The target is a DUF3297 family protein from Comamonadaceae.

Target sequence: MNETTPFPPLPDHLSIDQRSPFHVAAVFEHDVGIRLNDKERLDVAEYCISEGWVKVPAGKTLDRKGNPLLIKLKGKVEAFYL

Starting antibody Fv, numbered sequentially along each chain: VH: EVQLLESGGGLVQPGGSLRLSCAASGFSVISFSVAWVRQAPGKGLEWVSLLRGKTGETYYADSVKGRFTISRDNSKNTLFLQMNRLRVEDTAVYFCVRRGNKFSPSFGLWGRGTLVTVSS VL: DIQMTQSPSTLSASVGDRVTMTCRASQTVELLLAWYQQKPGKAPKLLIYQTSMLASGIPSRFSGSGSGTEFTLTISSLQPDDVATYYCQQYYDGYTFGLGTKVEIK

The predicted pose of the binder on its target:
Amino acid sequence: MNETTPFPPLPDHLSIDQRSPFHVAAVFEHDVGIRLNDKERLDVAEYCISEGWVKVPAGKTLDRKGNPLLIKLKGKVEAFYL
Amino acid sequence: EVQLLESGGGLVQPGGSLRLSCAASGFSVISFSVAWVRQAPGKGLEWVSLLRGKTGETYYADSVKGRFTISRDNSKNTLFLQMNRLRVEDTAVYFCVRRGNKFSPSFGLWGRGTLVTVSS
Amino acid sequence: DIQMTQSPSTLSASVGDRVTMTCRASQTVELLLAWYQQKPGKAPKLLIYQTSMLASGIPSRFSGSGSGTEFTLTISSLQPDDVATYYCQQYYDGYTFGLGTKVEIK
């Protein structure tokens, strides 16, 4: 699989969770960067640009599947391909 | 199916040059950041350089700035590390690595490494 | 540069033991900490990213915890396949690895 993969437009709302309705598999064939309030964040699991938030792990707390519980941080959100 | 394969390692004298290759398969080198990480014999890991997929921005550790150049050939889906003015302390196994794709820049895909030995 | 200090440098335990090793950063790296397993003659393999997230295909006996400057990797029940050297790595500012903890079966 050495063919160039096209860069789909980054959606307004995106989640890494494959079960989320906001998961877009084609985007994850690329490297994606997220800034919150002009600072790049490396721990983002979900974002919504128009609503101005990201979801990040809340430390030690796990959900029912063993994944970290996510918390919402508000601010200016930018998404870009790296 | 997804893999990285390094080549071009060998024995070189101090002050010499060597070019490493990293052939990528199962993904496009313009879609992910790819890096070089090295490990001196019996030692730990040291990040060397990174090339961004889309932007093509390059980053280097201070220990190699001005001597090493990371680049790629998109038509061959291959990355390169040009190493000039080699020193004994550059002796290491050089791994090609891909940064992860889930908003986390962890190194999730590693090649098997290629050995570079710098000695008189 | 952010320095990463791992302890102990070597750890011996029996099959079935709970094994814990630590990684300390010279300044906060928040949750941006990964763990790798490396067996002799092989490339490192990603175990954990973001302090506690298991990488794909990694057995659930591996877990990570911590924040800021202090982090732990735990193997809940040591298996013979877990004999390896374990490296922590921060990616908060650049990429810095610890010197490793070698795990052996006694």

Everything said here about structures and binding comes from computational prediction rather than measurement.

The first design combines VH Ile30Trp/Ser31Leu/Arg99Leu/Phe103Leu. On the target, Ile30 touches Phe7, Ser31 hydrogen-bonds to His30 and Asp31, Arg99 forms a salt bridge with Asp31, and Phe103 fills a hydrophobic pocket lined by Leu14, Ile16, Phe28, Val32, Ile34, Val44 and Tyr47. Given these swaps, the binder will likely bind far worse than the starting design. No reliable pose emerges. Removing the salt bridge while shrinking the pocket residue may be responsible, but the swaps cannot be separated.

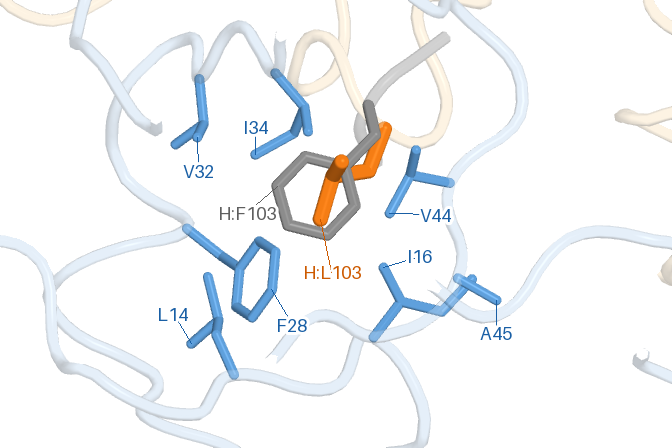
VH Phe103Leu among target Leu14, Ile16, Phe28, Val32, Ile34 and Val44, with the old side chain gray, the new one orange and target residues blue. Dashes in these pictures mark polar contacts in a single prediction; a bond that most other predictions lack is treated as absent in the text.

VH Gly53Ala alters a CDR-H2 residue whose backbone hydrogen-bonds to the target's terminal Leu82. The predicted binding outlook is strongly negative. The model cannot place the binder with confidence, perhaps because the loop needs a conformation that only glycine adopts easily, or lacks room for a methyl group.

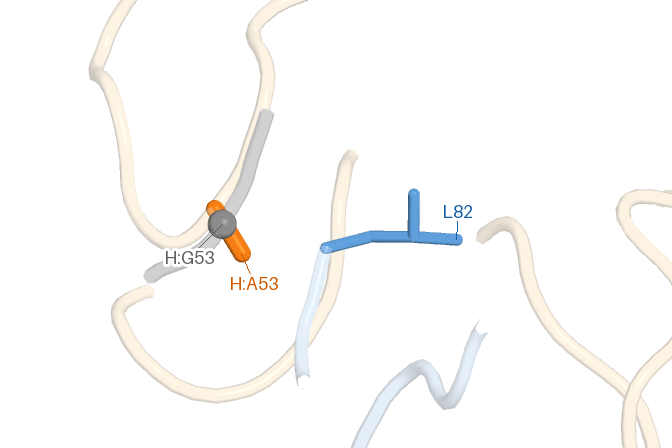
VH Gly53Ala beside target Leu82.

The next design joins VH Ile30Val to VL Leu32Tyr/Tyr91Phe/Tyr92Asp. Ile30 meets target Phe7, Leu32 and Tyr91 rest against target Leu42, and Tyr92 grazes target Lys39. In predicted binding, this is neither a gain nor a loss. Both VL Tyr32 and Phe91 contact Leu42, while VH Val30 loosens and VL Asp92 makes no lasting contact. A new salt bridge from VL Glu30 to Lys39 may offset lost contacts with target Leu82. The starting design is retained.

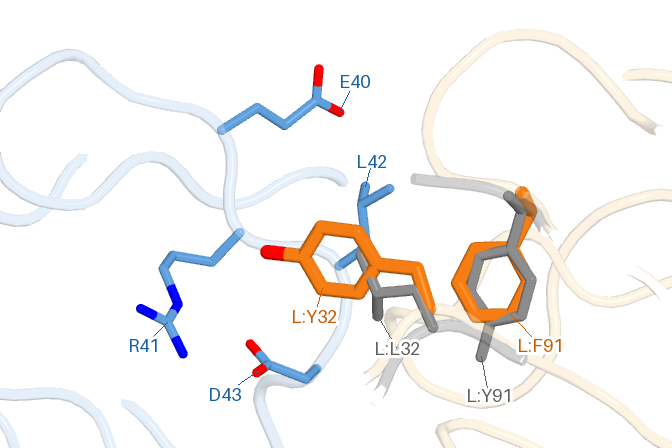
VL Leu32Tyr/Tyr91Phe near target Glu40, Arg41, Leu42 and Asp43.

VH Pro105Gly with VL Leu32Ala trims two residues that lean on target Leu42. The resulting binder is predicted to grip more firmly and becomes the best design so far. Gly105 loses contact and Ala32 keeps it, while VL Leu31 reaches target Asp43 and VL Gln50 bonds to the Leu42 backbone. Together, the smaller residues may let VL settle closer.

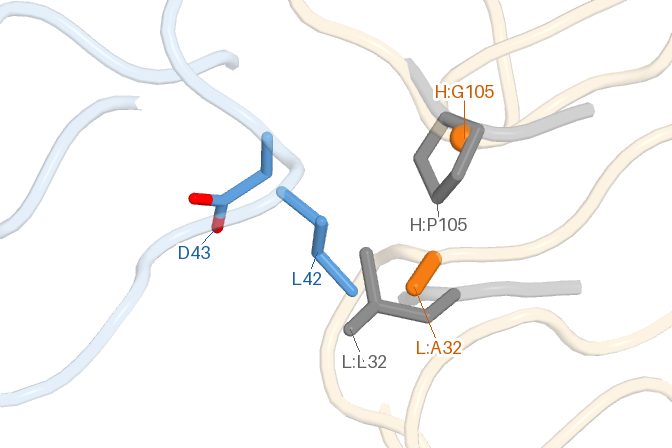
VL Leu32Ala and VH Pro105Gly near target Leu42 and Asp43.

VL Leu31Asn replaces a CDR-L1 leucine lying against target Asp43 and Pro57. The modelled interaction gains greatly in strength, and the swap is carried forward. Asn31 keeps both contacts and hydrogen-bonds to Asp43, through side chain and backbone, and to the Pro57 backbone. Neighbouring VL Glu30 gains a salt bridge with target Arg41. An amide probably suits this site because it satisfies polar groups that leucine merely covers.

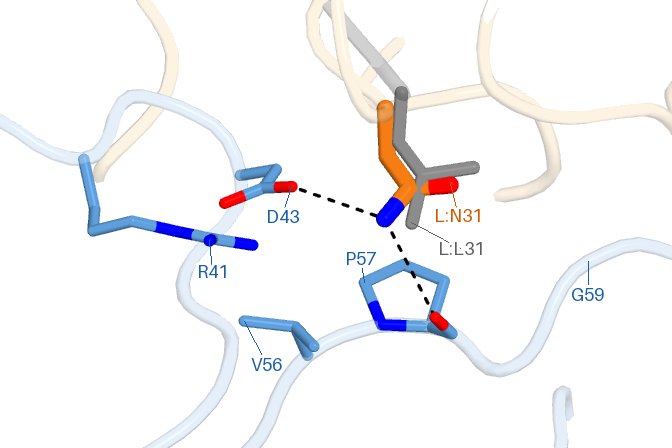
VL Leu31Asn near target Arg41, Asp43 and Pro57.

VH Phe32Ile/Gly100Ser comes with VL Val29Ile/Met53Leu. On the target, Phe32 spans Glu29, His30 and Asp31, Gly100 brushes Asp31, and Met53 touches Ile16 and Pro68; Val29 has no stable partner. The computed verdict on binding is favorable, and all four swaps are kept. VH Ile32 retains only His30 and VL Leu53 only Pro68, while the other two change little. VH Asn101 now lies against target Phe28 and bonds to its backbone, which may help, though no single swap can be credited.

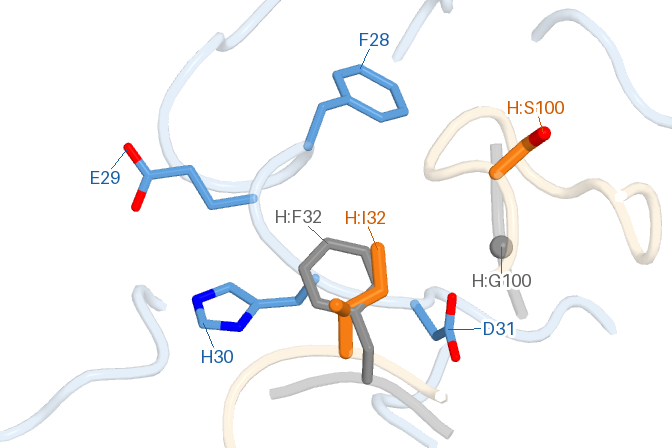
VH Phe32Ile/Gly100Ser near target Phe28, Glu29, His30 and Asp31.

VL Ala55Gln changes a CDR-L2 residue with no lasting target contact. With this swap, the binder will likely bind no differently. The glutamine also finds no partner, presumably being too distant, and is not kept.

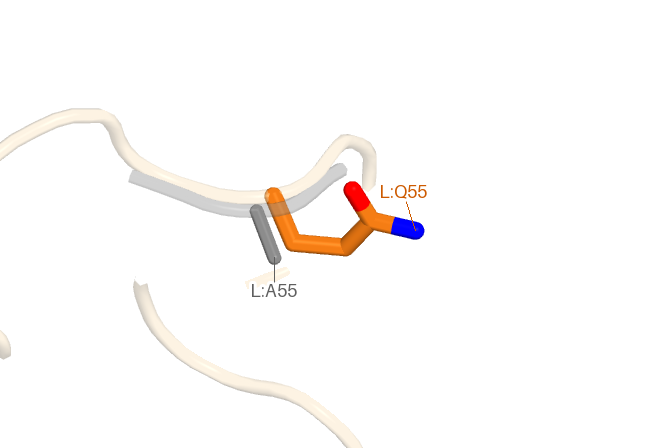
VL Ala55Gln, with no target residue close enough to draw.

VH Arg52Lys with VL Tyr49Trp replaces an arginine against target Leu82 and a framework tyrosine against target Ile16. The predicted outlook is negative relative to the best design so far. Trp49 preserves its contact, but Lys52 only skims Leu82, suggesting that arginine's broad guanidinium group offers something beyond charge.

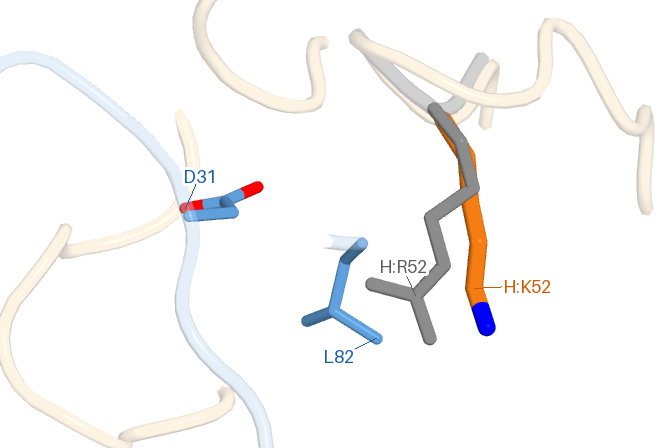
VH Arg52Lys near target Asp31 and Leu82.

VL Ala32Leu restores the original leucine where alanine now just brushes target Leu42 and Asp43. In predicted binding, this is a large step backward. Leu32 contacts Leu42, but VL Glu30 loses its salt bridge to target Lys39, and CDR-H3 loses contacts with target Ile16 and Ala45. Leucine may wedge the surfaces apart. Tyrosine was tolerated in an earlier combination, so the cost of bulk probably depends on the surrounding residues.

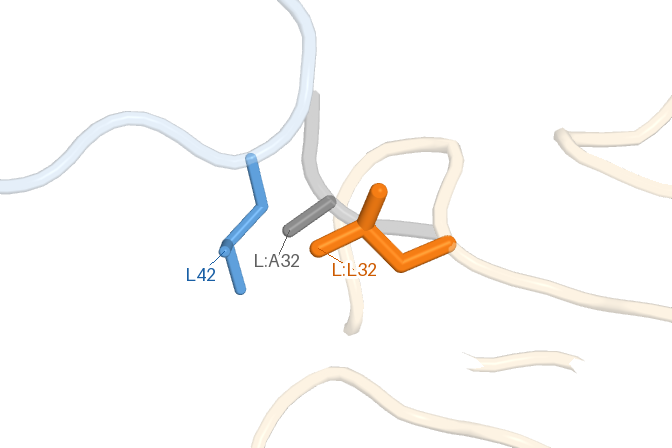
VL Ala32Leu beside target Leu42.

VL Glu30Ser/Leu53His removes a glutamate that bridges target Lys39 and Arg41, despite nearby Asp43, and a leucine resting on target Pro68. This yields a binder expected to grip far less firmly. Ser30 hydrogen-bonds to Asp43 while VL Asn31 stops doing so, and His53 merely grazes target Ile16. One new bond seems a poor exchange for the lost salt bridges, Asn31 bonds and proline contact.

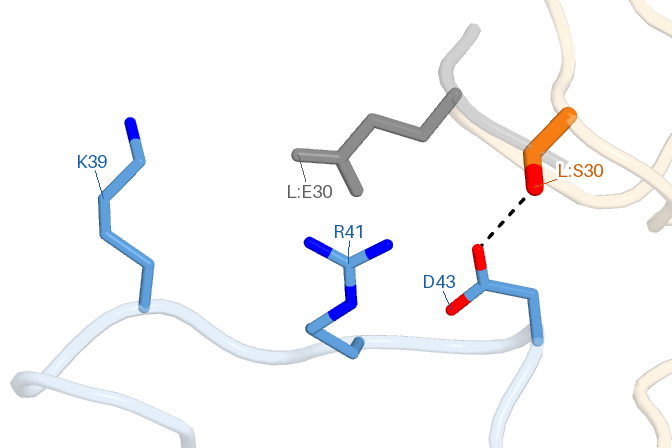
VL Glu30Ser near target Lys39, Arg41 and Asp43.

VH Val34Met alters a CDR-H1 residue that makes no steady contact. The modelled interaction keeps about the strength of the best design so far. Methionine likewise stays clear of the target, which probably explains the result, and valine remains.

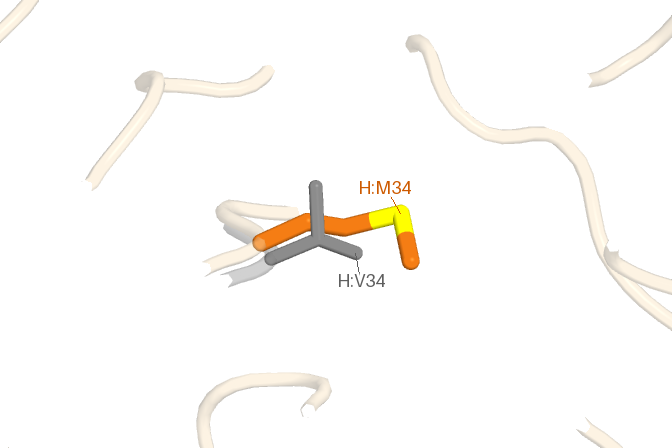
VH Val34Met, with no target residue close enough to draw.

Another design pairs VH Ile32Lys/Ser100Glu/Phe103Ile with VL Gln50Asn. On the target, Ile32 touches His30, Ser100 brushes Asp31, Phe103 fills the pocket, and Gln50 meets Asp43 and bonds to the Val44 backbone. The computed call on binding is unfavorable. VH Lys32 gains a salt bridge to Asp31 as VH Arg99 loses its own, and Glu100 stays marginal. Ile103 no longer reaches target Leu14, Phe28, Ala45 or Tyr47, and Asn50 loses the backbone bond. Both replacements may simply be too short.

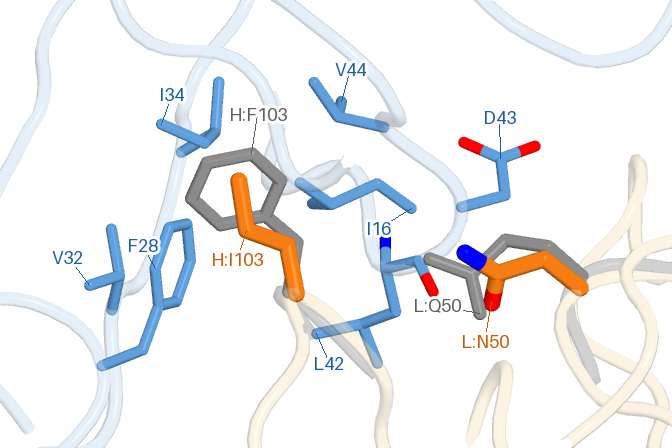
VH Phe103Ile and VL Gln50Asn near target Ile16, Phe28, Val32, Ile34, Asp43 and Val44.

VH Arg52Asn/Lys54Tyr changes two CDR-H2 residues that hold target Leu82, with Lys54 also touching target Phe7. Given these swaps, the binder will likely bind far worse. The pose shifts and neither new residue keeps a contact, suggesting that this loop helps set the binder's orientation.

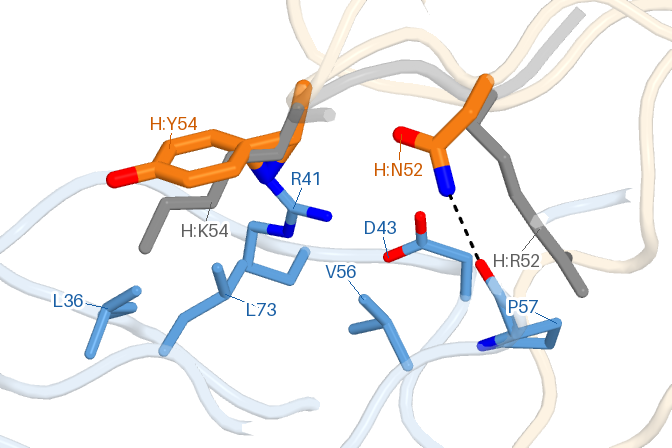
VH Arg52Asn/Lys54Tyr, with the old binder laid onto the new pose and target Leu36, Arg41, Asp43, Val56, Pro57 and Leu73 drawn.

VH Ile32Leu/Arg99His/Phe103Trp is combined with VL Ser52Ile. The VH residues respectively engage the target's His30, Asp31 and pocket, while Ser52 skims target Pro57 and Pro68. The predicted binding outlook is negative. Leu32 and Ile52 pack more extensively, and Trp103 touches the same pocket residues as phenylalanine. However, His99 offers Asp31 a hydrogen bond in place of a salt bridge, and VH Asn101 loses its bond to target Phe28. These losses may outweigh the added packing, even though VH Arg52 now pairs with Asp31.

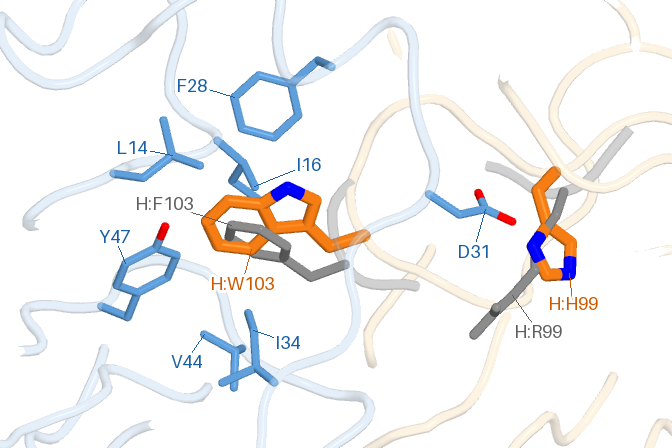
VH Arg99His/Phe103Trp near target Leu14, Ile16, Phe28, Asp31, Ile34, Val44 and Tyr47.

VH Lys54Ser/Asn101Gln/Lys102Arg accompanies VL Ser52Pro. On the target, Lys54 contacts Phe7 and Leu82, Asn101 holds Phe28, Lys102 lies along Ile16, and Ser52 brushes Pro57 and Pro68. In predicted binding, this falls far behind the best design so far. The contacts do not explain why: all four replacements keep their partners, Ser54 adds a bond to Leu82, and Pro52 packs more closely.

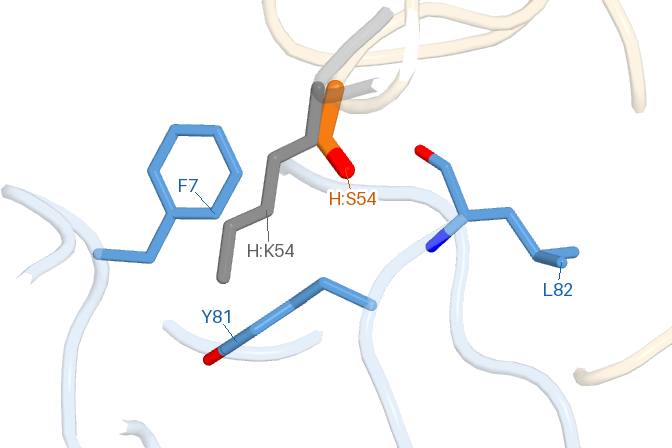
VH Lys54Ser near target Phe7, Tyr81 and Leu82.

VH Ser31Tyr is joined by VL Glu30Asp/Gln50Trp/Tyr92Met. On the target, Ser31 bonds to His30, Glu30 pairs with Lys39 and Arg41, Gln50 engages Asp43 and Val44, and Tyr92 hydrogen-bonds to Lys39. The resulting binder is predicted to grip far less firmly. Tyr31 and Trp50 add contacts, but Asp30 loses both salt bridges, Met92 leaves Lys39, and VL Asn31 loses its bonds to Asp43. Aspartate may be too short, and tryptophan may crowd this polar network.

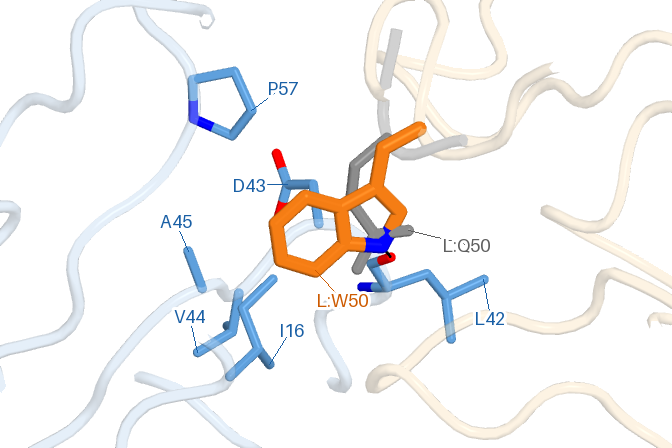
VL Gln50Trp near target Leu42, Asp43, Val44, Ala45 and Pro57.

The best design overall carries VH Phe32Ile/Gly100Ser/Pro105Gly and VL Val29Ile/Leu31Asn/Leu32Ala/Met53Leu. Its modelled interface is confident, and it is predicted to bind far better than the starting design.

Final sequence: VH: EVQLLESGGGLVQPGGSLRLSCAASGFSVISISVAWVRQAPGKGLEWVSLLRGKTGETYYADSVKGRFTISRDNSKNTLFLQMNRLRVEDTAVYFCVRRSNKFSGSFGLWGRGTLVTVSS VL: DIQMTQSPSTLSASVGDRVTMTCRASQTIENALAWYQQKPGKAPKLLIYQTSLLASGIPSRFSGSGSGTEFTLTISSLQPDDVATYYCQQYYDGYTFGLGTKVEIK

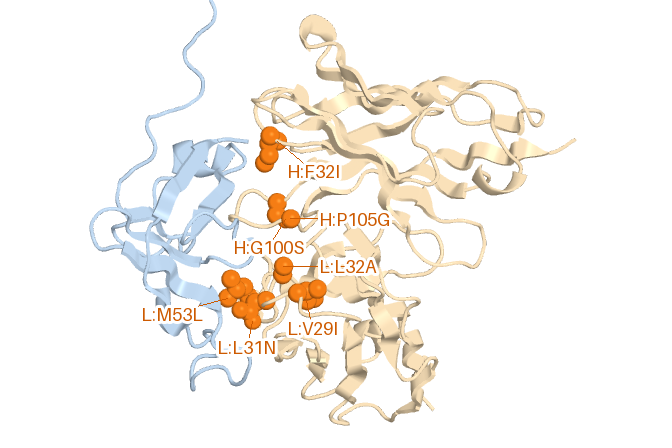
The final complex, with the target pale blue, the binder pale orange and side chains that differ from the start as orange spheres.

The predictions favor a binder that fills the target's hydrophobic pocket with phenylalanine at VH 103 and meets the surrounding polar groups precisely. The clearest single gain is an amide, VL Asn31, at target Asp43 and Pro57, best accompanied by a small alanine at VL 32. The favored design also sets VL Glu30 against target Lys39 and Arg41, VL Gln50 against the target Val44 backbone, VH Arg99 against target Asp31, and VH Arg52 and Lys54 around target Leu82, although these preferences come from combined swaps. The models argue against replacing VH Gly53 with alanine, returning leucine to VL 32, shortening side chains that make salt bridges, or adding bulk at the expense of hydrogen bonds.